# Side-chain preferences of an antibody Fv at a pyocin knob domain

The target is a pyocin knob domain-containing protein from *Phocaeicola plebeius*, possibly a single domain of it: MGGLLGINPSWLRWKGVLEIEVDVNTIIEPGIYQILSSHTGNNKPPIFGLLEVYGDEKGANITVQRVTSFTTNTSVQRVKSSANNWTQWE

The starting binder is an antibody Fv with a heavy chain (HC) and a light chain (LC): VH: EVQLVQSGPEVKKPGASIKVSCRASGYNFIGHGITWVRQAPGQGLEWMGWILIFERYTNSAQKFQGRVTMTTDTSTSTAYMEVRSLRSDDTAVYYCARDQDEFSGQPSAGYWGQGTLVTVSS VL: DIVMTQSPLSLPVTLGQPASISCRSSRGLVNSNGNSYLNWFQQRPGQSPRRLIHNASNRDSGVPDRFSGSGSRTDFTLKISRVEAEDVGVYYCMQTFKHRPTFGQGTKVEIK

This is the structural model for those sequences.
């Protein structure tokens, strides 16, 4: 069941460690991932650590990606619109 | 000075296991990954696996999955690689290596241990 | 896994002359930021390997400037501008683009 805002409990699911060559633009299935410091793929964030993905499972509407650093007190995020455009990491 | 000092040579029978140690000094142990590489007699270098200590991530070459375990003991700054179900074609010199930069994560093997000869014979 | 192919596998050279070793990958090793995930190693007889070049062209500290790396995408070259006796050994390329790094077969450099 969705909660008050349609949030699905599957958004808390551990999805695993990203393969380092994956283009981060393709990671739209909601859940919790780890992005390694060794990531080589396109569109990688400027930090590494915990990657949280929010939105619908098919990415048809809004997808939010947020990375929280394992080594510093920082995070960055970006959003994909339904037009399949990503904002910058900030 | 960065140093990686490995355990001494070993002789094992097929079916046994071996645990090679790699004691590190001269740097921030958890800030760097450890890469394991082996070299059979007269052969080239073969990547076996790596461990990112801070990130708690390991990966290994497909041929070793299921029989290689990489661990660390941060209190002694020591990395370990265990190879189970040894076969005669596992005879090789086994190396540990440290990546170059702190928290870079790249398994580029900038510093190498002296190697550990493991001989598997019946 | 990414296959790394070196040529030649054996390279007899004359002292003081240049030498060139090629490494080709089965897939591109450069990301959109221009980083090249290709490294070169030297293994002298009886010794542990030593890294010479990282990021395809960046010489490691303490490596003589007669060693240089170049190339991009799938084709990479290690050059020794003037071969010295101490350069005898086996040279390997290695990619770190995918999470399972792989080495080339090695190129044995000998003085003829």
């Amino acid at each position: 069941m969705g909660g008050l805002l349609g949030i699905n409990p599957s958004w808390l699911r551990w999805k695993g460690v990203l393969e380092i060559e994956v283009d981060v633009n393709t990671i739209i299935e909601p859940g919790i991932y780890q992005i390694l410091s060794s990531h080589t793929g396109n569109n990688k964030p400027p930090i590494f650590g915990l990657l949280e993905v929010y939105g619908d499972e098919k990415g048809a509407n809004i997808t939010v990606q947020r990375v929280t650093s394992f080594t510093t007190n920082t995070s960055v995020q970006r959003v994909k619109s339904s037009a399949n455009n990503w904002t910058q990491w900030e | 000075e960065v140093q990686l000092v490995q355990s001494g040579p070993e002789v094992k029978k097929p079916g046994a296991s071996i645990k090679v140690s790699c004691r590190a000094s001269g740097y921030n142990f958890i800030g760097h990954g450890i890469t394991w590489v082996r070299q059979a007699p007269g052969q080239g270098l073969e990547w076996m696996g790596w461990i990112l200590i801070f990130e708690r991530y390991t990966n290994s070459a497909q041929k070793f999955q299921g029989r290689v375990t990489m661990t660390t003991d941060t209190s002694t700054s020591t990395a370990y690689m265990e190879v189970r179900s040894l076969r005669s074609d596992d005879t090789a010199v086994y190396y540990c290596a440290r990546d170059q930069d702190e928290f870079s994560g790249q398994p580029s093997a900038g510093y190498w241990g002296q190697g550990t000869l493991v001989t598997v014979s019946s | 896994d990414i296959v790394m192919t070196q040529s030649p596998l054996s390279l007899p050279v004359t002292l003081g002359q240049p030498a060139s070793i090629s490494c080709r990958s089965s897939r591109g090793l450069v990301n959109s930021n221009g980083n090249s995930y290709l490294n070169w190693f030297q293994q002298r007889p009886g010794q542990s390997p030593r890294r010479l070049i990282h990021n395809a062209s960046n010489r490691d500290s303490g490596v003589p400037d007669r060693f240089s790396g170049s190339g991009s995408r799938t084709d990479f070259t290690l050059k020794i501008s003037r071969v010295e006796a101490e350069d005898v050994g086996v040279y390997y390329c290695m990619q770190t683009f995918k999470h399972r790094p792989t080495f080339g077969q090695g190129t044995k450099v000998e003085i003829k």

The site consists mostly of loops: target residues 17 to 21, the stretch from Gln34 to Lys44, and a patch formed by Phe48, Phe70 and Thr71. Numbering is sequential along each chain, and antibody residues carry the prefix HC or LC. All structures and outcomes here come from computation, and none from experiment. Each mutant is made from, and compared with, the best design so far, called the template.

## CDR-H2 and CDR-L3 near target Leu36 and Ile20

The first mutant has phenylalanine in place of HC Leu52, serine in place of LC Asp60 and leucine in place of LC Arg100. Of the original residues, only HC Leu52 makes a steady contact, against target Leu36. The model suggests that these replacements leave affinity far lower than before. No reliable pose emerges. An aromatic ring may crowd target Leu36, but the three effects cannot be separated.

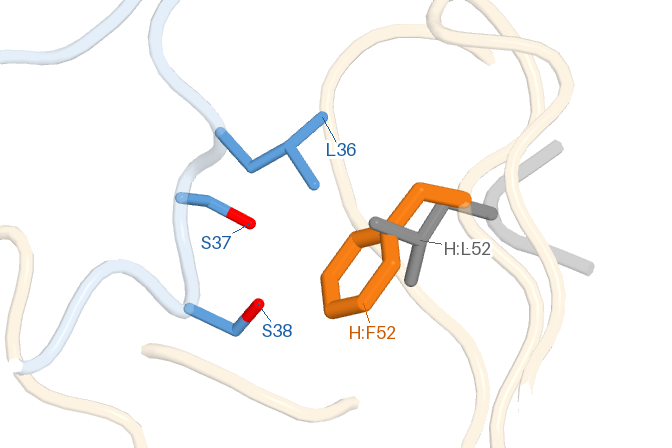
Phenylalanine in place of HC Leu52 near target Leu36, Ser37 and Ser38, with the old side chain gray, the new one orange and target residues blue. The close-ups each come from a single predicted structure, whose polar contacts are dashed; the discussion ignores those that don't recur across predictions.

The next mutant has leucine in place of LC His99, which rests against target Ile20. Predicted recognition of the target is better, and this becomes the template. The leucine keeps that contact and also reaches target Glu19. A nonpolar side chain probably suits the isoleucine better than a polar imidazole does.

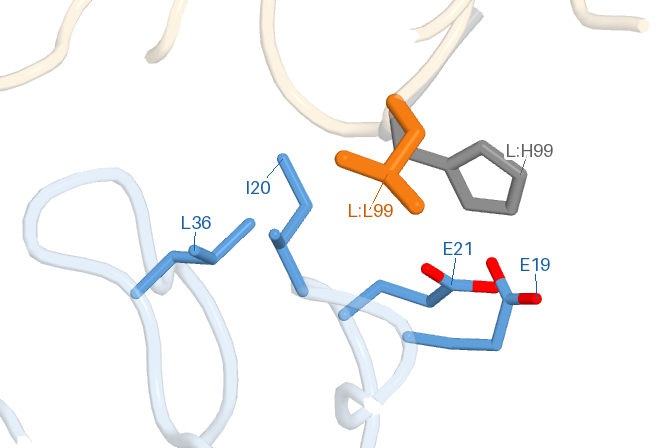
Leucine in place of LC His99, with target Glu19, Ile20, Glu21 and Leu36.

## CDR-L1 at target Asn42 and Asn43, with changes in other loops

Aspartate in place of LC Ser32 alters a residue that packs against target Asn42 and hydrogen-bonds to it through both backbone and side chain. The mutant is predicted to bind more tightly than the template and is carried forward. Aspartate gives up the side-chain bond to target Asn42 but gains one to the backbone of target Asn43, which its greater length plausibly brings within reach.

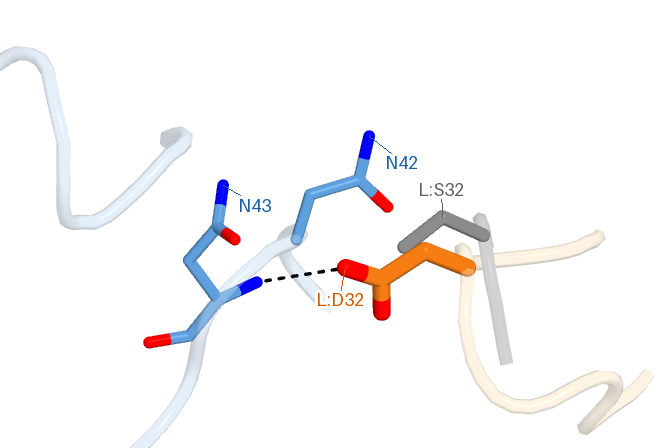
Aspartate in place of LC Ser32, with target Asn42 and Asn43.

Asparagine in place of that LC Asp32 is then combined with glycine in place of HC Gln106, which grazes target Ser37, Ser38 and Thr40, and proline in place of LC Arg100, which has no steady partner. Following these replacements, computed binding is enhanced, and all three are kept. LC Asn32 retains the aspartate's contacts and adds a bond to the side chain of target Asn43, as an amide that both donates and accepts can do. HC Gly106 only grazes target Ser38, LC Pro100 has no steady contact, and LC Leu99 loses target Glu19. The added bond may help, but its contribution is not isolated.

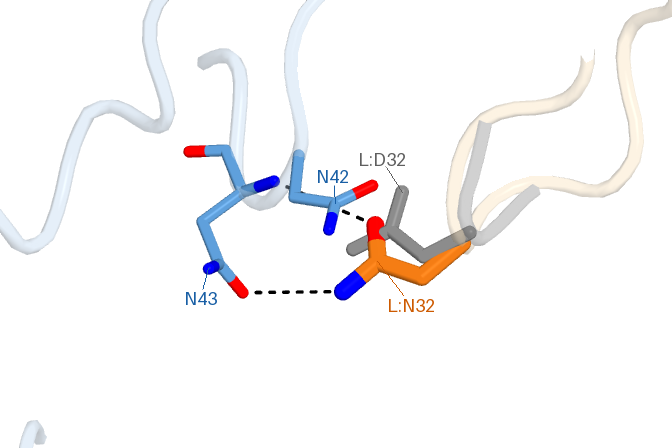
Asparagine in place of LC Asp32, with target Asn42 and Asn43.

Another mutant has leucine in place of HC Phe54, which lies against target Phe70 and Thr71, and leucine in place of LC Asn33, which brushes target Lys44. The model puts affinity higher than before, so the pair enters the template. HC Leu54 keeps only a faint contact with target Thr71, while LC Leu33 packs against target Lys44, presumably along its aliphatic stem. Either replacement could account for the gain.

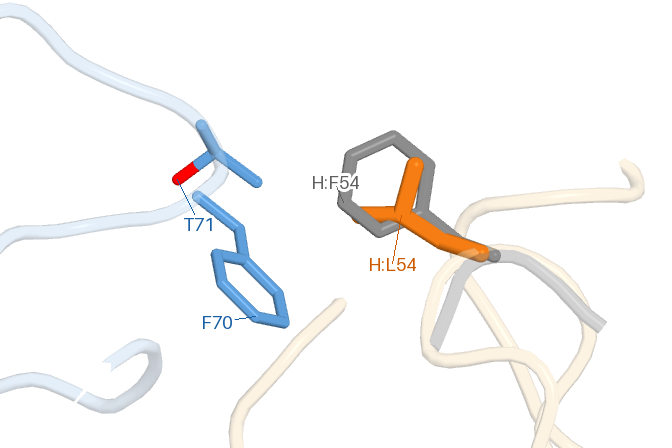
Leucine in place of HC Phe54, with target Phe70 and Thr71.

## The light chain between target Glu21 and Lys44

Asparagine in place of HC Leu54 is tested with glycine in place of LC Asn35 and arginine in place of LC Lys98. The first two original residues lightly touch target Thr71 and Lys44, respectively, while the lysine forms a salt bridge with target Glu21. Modelled recognition is far poorer, and the complex has no dependable pose. Arginine preserves the charge but may not fit the lysine's space, although either accompanying replacement could be responsible.

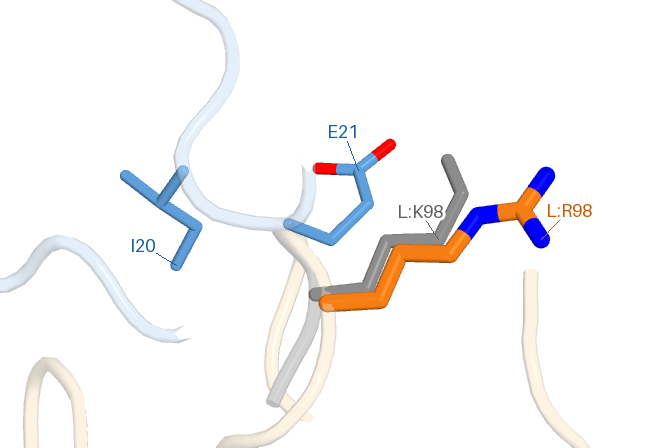
Arginine in place of LC Lys98 near target Ile20 and Glu21, with the mutant laid onto the template's pose.

Serine in place of LC Asn32 restores the starting residue at a position that now bonds to target Asn42 and Asn43. This mutant is expected to bind more weakly than the template. Serine bonds to target Asn42 alone, and LC Leu33 loses its packing on target Lys44. Together with the aspartate result, this suggests that reaching target Asn43 matters.

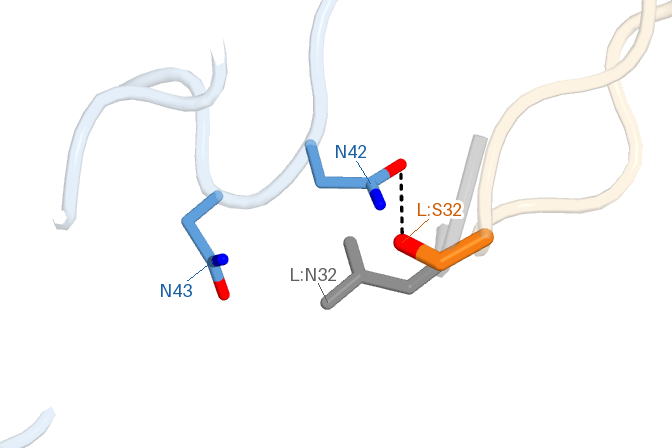
Serine in place of LC Asn32, with target Asn42 and Asn43.

The next pair is phenylalanine in place of LC Leu33, which packs against target Lys44, and histidine in place of LC Lys98, the partner of target Glu21. Following these replacements, predicted binding is greatly reduced. The model cannot place the antibody with confidence. A mostly neutral histidine would forfeit the salt bridge, and phenylalanine may be too bulky, but neither is tested alone.

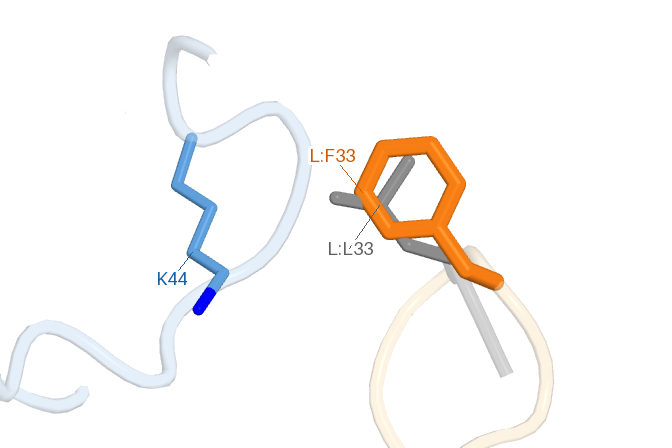
Phenylalanine in place of LC Leu33 near target Lys44, with the mutant laid onto the template's pose.

Tyrosine in place of LC Arg27, which skims target Glu21, is combined with serine in place of LC Asn32, the link to target Asn42 and Asn43. The model suggests affinity far lower than before. No trustworthy pose remains. Because the serine alone costs less, the tyrosine probably adds to the loss, perhaps by removing a positive charge near the glutamate.

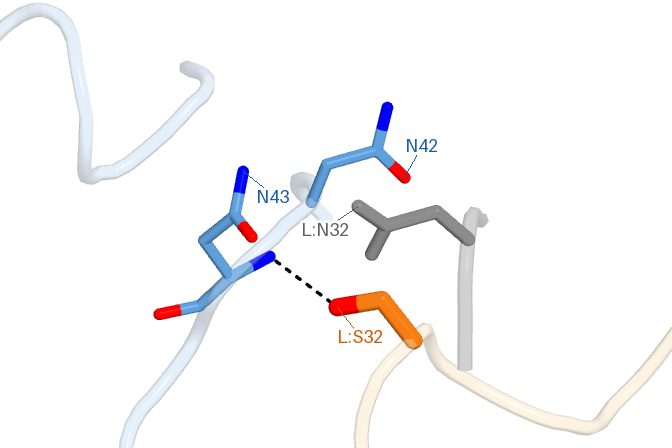
Serine in place of LC Asn32 within the double mutant, with target Asn42 and Asn43.

## Around target Thr40 and Thr71

Alanine in place of LC Asn31 changes a residue that hydrogen-bonds to the backbone of target Thr40. Computed recognition is much poorer. Alanine merely brushes target Thr40 and Asn42, LC Asn32 loses both bonds to target Asn43, and LC Leu33 leaves target Lys44. The asparagine therefore seems to position its neighbours in the loop.

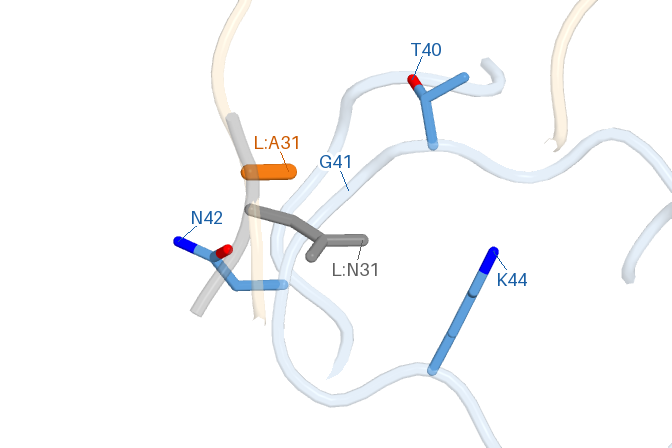
Alanine in place of LC Asn31, with target Thr40, Gly41, Asn42 and Lys44.

A further mutant has tyrosine in place of HC Phe103, aspartate in place of LC Arg27 and tyrosine in place of LC Phe97. In the template, HC Phe103 packs against target Phe48 and Thr71, LC Arg27 skims target Glu21, and LC Phe97 packs against target Glu21 and Thr40, with a backbone bond to the latter. The mutant is predicted to bind far more weakly. LC Tyr97 preserves its contacts, but the other two new residues have no steady partner. LC Asn32 loses its bond to the backbone of target Asn43, while HC Leu54 gains packing on target Thr71. Repulsion between the aspartate and target Glu21 is one possible cause.

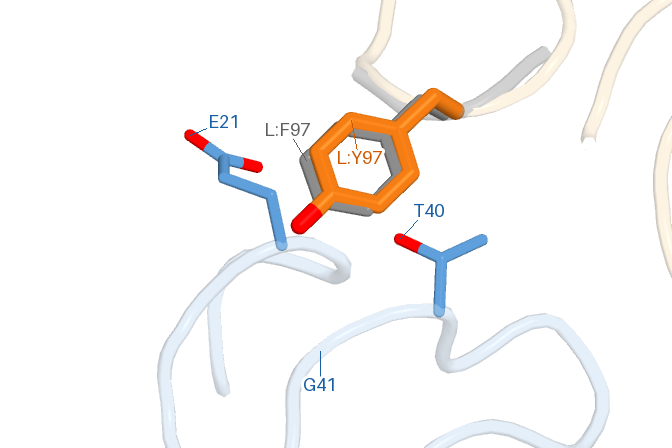
Tyrosine in place of LC Phe97, with target Glu21, Thr40 and Gly41.

Aspartate in place of LC Asn31 puts a charge on the residue bonded to the target Thr40 backbone. Following this replacement, modelled binding is reduced. A salt bridge forms with target Lys44, but the Thr40 bond disappears, probably because a carboxylate cannot donate a hydrogen. HC Phe103 also loses its packing, and LC Asn32 its bond to the backbone of target Asn43.

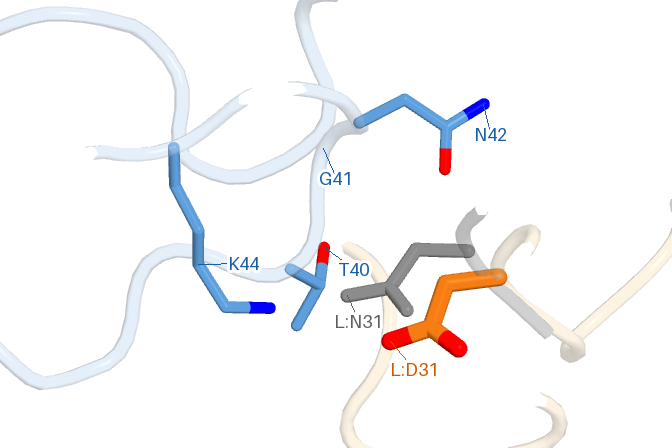
Aspartate in place of LC Asn31, with target Thr40, Gly41, Asn42 and Lys44.

Proline in place of HC Gly105 is combined with arginine in place of both LC Asn31 and LC Leu33. The original residues respectively graze target Ser37 and Ser38, bond to target Thr40 and pack against target Lys44. The model leaves affinity much lower than before. Proline grazes the same serines, and LC Arg33 finds no steady partner. LC Arg31 packs against target Thr40 without the bond and brings a like charge close to target Lys44, a likely source of repulsion. HC Glu55 and HC Phe103 also lose packing, although HC Leu54 gains some on target Thr71.

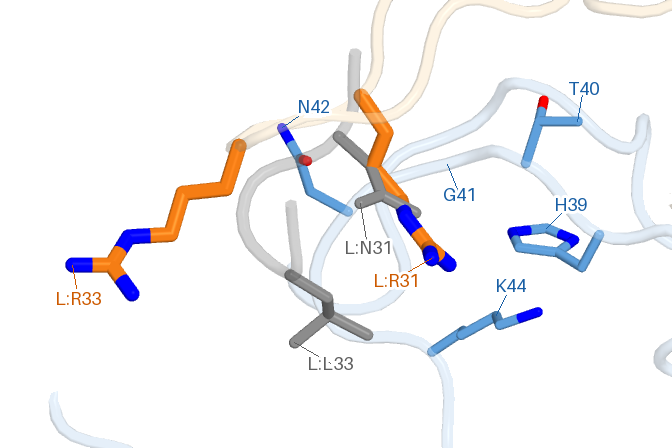
Arginine in place of LC Asn31 and LC Leu33, with target His39, Thr40, Gly41, Asn42 and Lys44.

Isoleucine in place of HC Phe103 exchanges the ring that lies against target Phe48 and Thr71 for a branched side chain. Predicted recognition is essentially intact, and the template is retained. Isoleucine only brushes target Ser37, while HC Leu54 now packs against target Thr71 and may compensate. The ring appears dispensable.

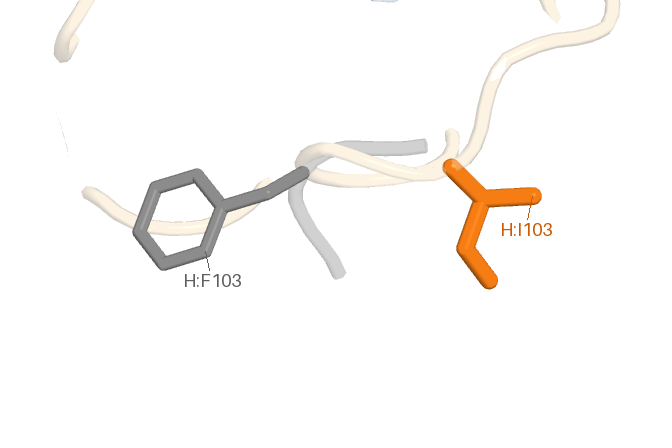
Isoleucine in place of HC Phe103, with the template laid onto the new pose and no target residue close enough to be drawn.

Histidine in place of LC Tyr37 alters a residue that packs against target Thr40 and hydrogen-bonds to target Lys44. This mutant is computed to bind more weakly than the template. The packing survives but the bond does not, presumably because histidine lacks the reach of the tyrosine hydroxyl.

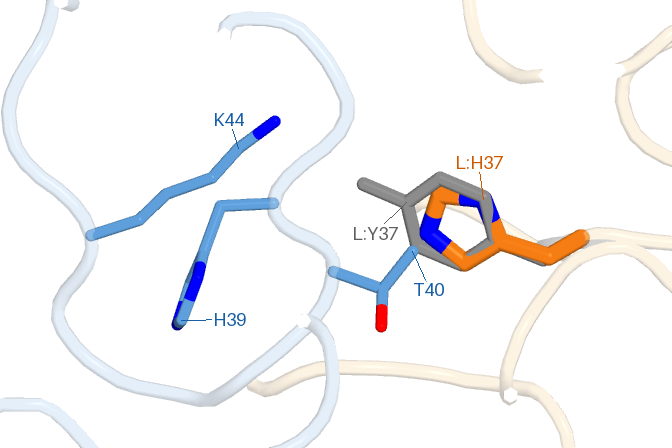
Histidine in place of LC Tyr37, with target His39, Thr40 and Lys44.

Threonine in place of LC Asn31 offers a different polar group to the target Thr40 backbone. Following this replacement, expected binding is reduced. Threonine makes only glancing contact with target Thr40 and Asn42, LC Asn32 loses both bonds to target Asn43, and HC Glu55 its packing on target Ser37. Polarity alone seems insufficient without the amide's length and geometry.

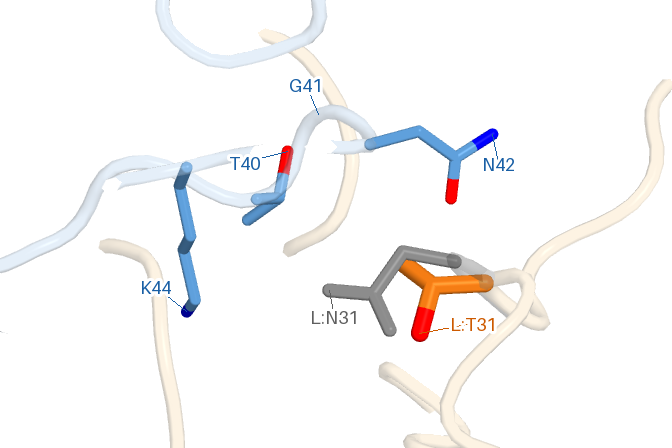
Threonine in place of LC Asn31, with target Thr40, Gly41, Asn42 and Lys44.

## CDR-H2 at target Gln34 and Ser37

Serine in place of HC Glu55 shortens a residue that packs against target Leu36, Ser37 and Phe48. The glutamate also bonds to the side chain and backbone of target Ser37 and, through its own backbone, to target Gln34. The model suggests affinity far lower than before. No credible pose is found, probably because serine can neither fill this space nor make both bonds to target Ser37.

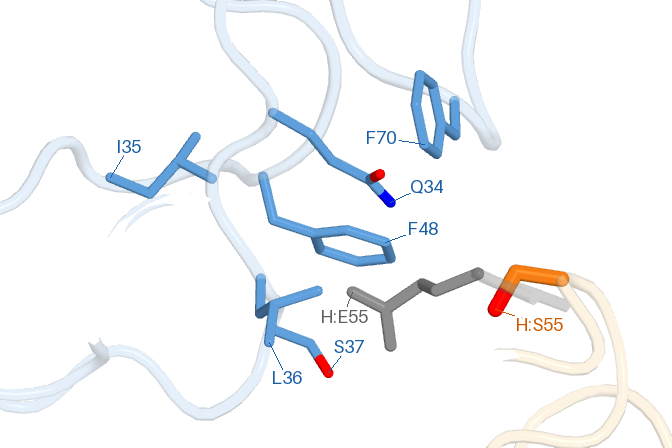
Serine in place of HC Glu55 near target Gln34, Ile35, Leu36, Ser37, Phe48 and Phe70, with the mutant laid onto the template's pose.

## The interface as a whole

The best design differs from the start at HC Leu54 and Gly106 and at LC Asn32, Leu33, Leu99 and Pro100. It has a confidently modelled interface and is predicted to bind far better than the starting Fv: VH: EVQLVQSGPEVKKPGASIKVSCRASGYNFIGHGITWVRQAPGQGLEWMGWILILERYTNSAQKFQGRVTMTTDTSTSTAYMEVRSLRSDDTAVYYCARDQDEFSGGPSAGYWGQGTLVTVSS VL: DIVMTQSPLSLPVTLGQPASISCRSSRGLVNNLGNSYLNWFQQRPGQSPRRLIHNASNRDSGVPDRFSGSGSRTDFTLKISRVEAEDVGVYYCMQTFKLPPTFGQGTKVEIK

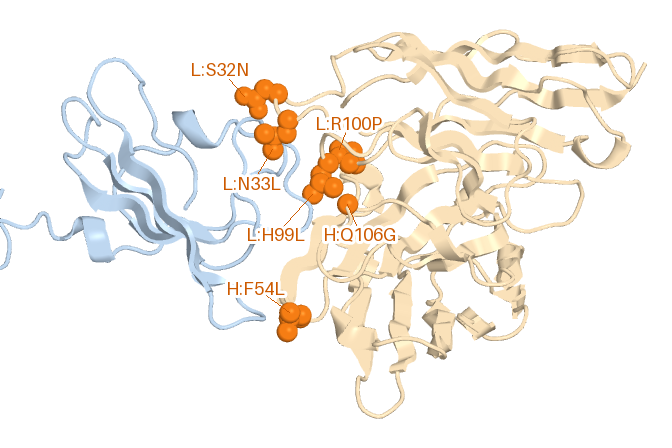
The final complex, with the target pale blue, the binder pale orange and side chains that differ from the start shown as orange spheres.

The predictions favor precisely placed polar groups along target residues 37 to 44: glutamate at HC 55 for Ser37, asparagine at LC 31 for the Thr40 backbone, asparagine at LC 32 for Asn42 and Asn43, and tyrosine at LC 37 for Lys44. They also favor leucine at LC 99 against target Ile20. Leucine at LC 33 and lysine at LC 98, facing target Lys44 and Glu21, are supported only by combined replacements. HC Trp50, Leu52 and Tyr57 and LC Phe97 supply further packing, though none is tested alone, while HC 103 accepts isoleucine as readily as phenylalanine.

The predictions argue against shortening HC Glu55, LC Asn32 or LC Tyr37, and against giving up LC Asn31, even for a new salt bridge. More tentatively, they disfavor added positive charge beside target Lys44 and the removal of positive charge near target Glu21.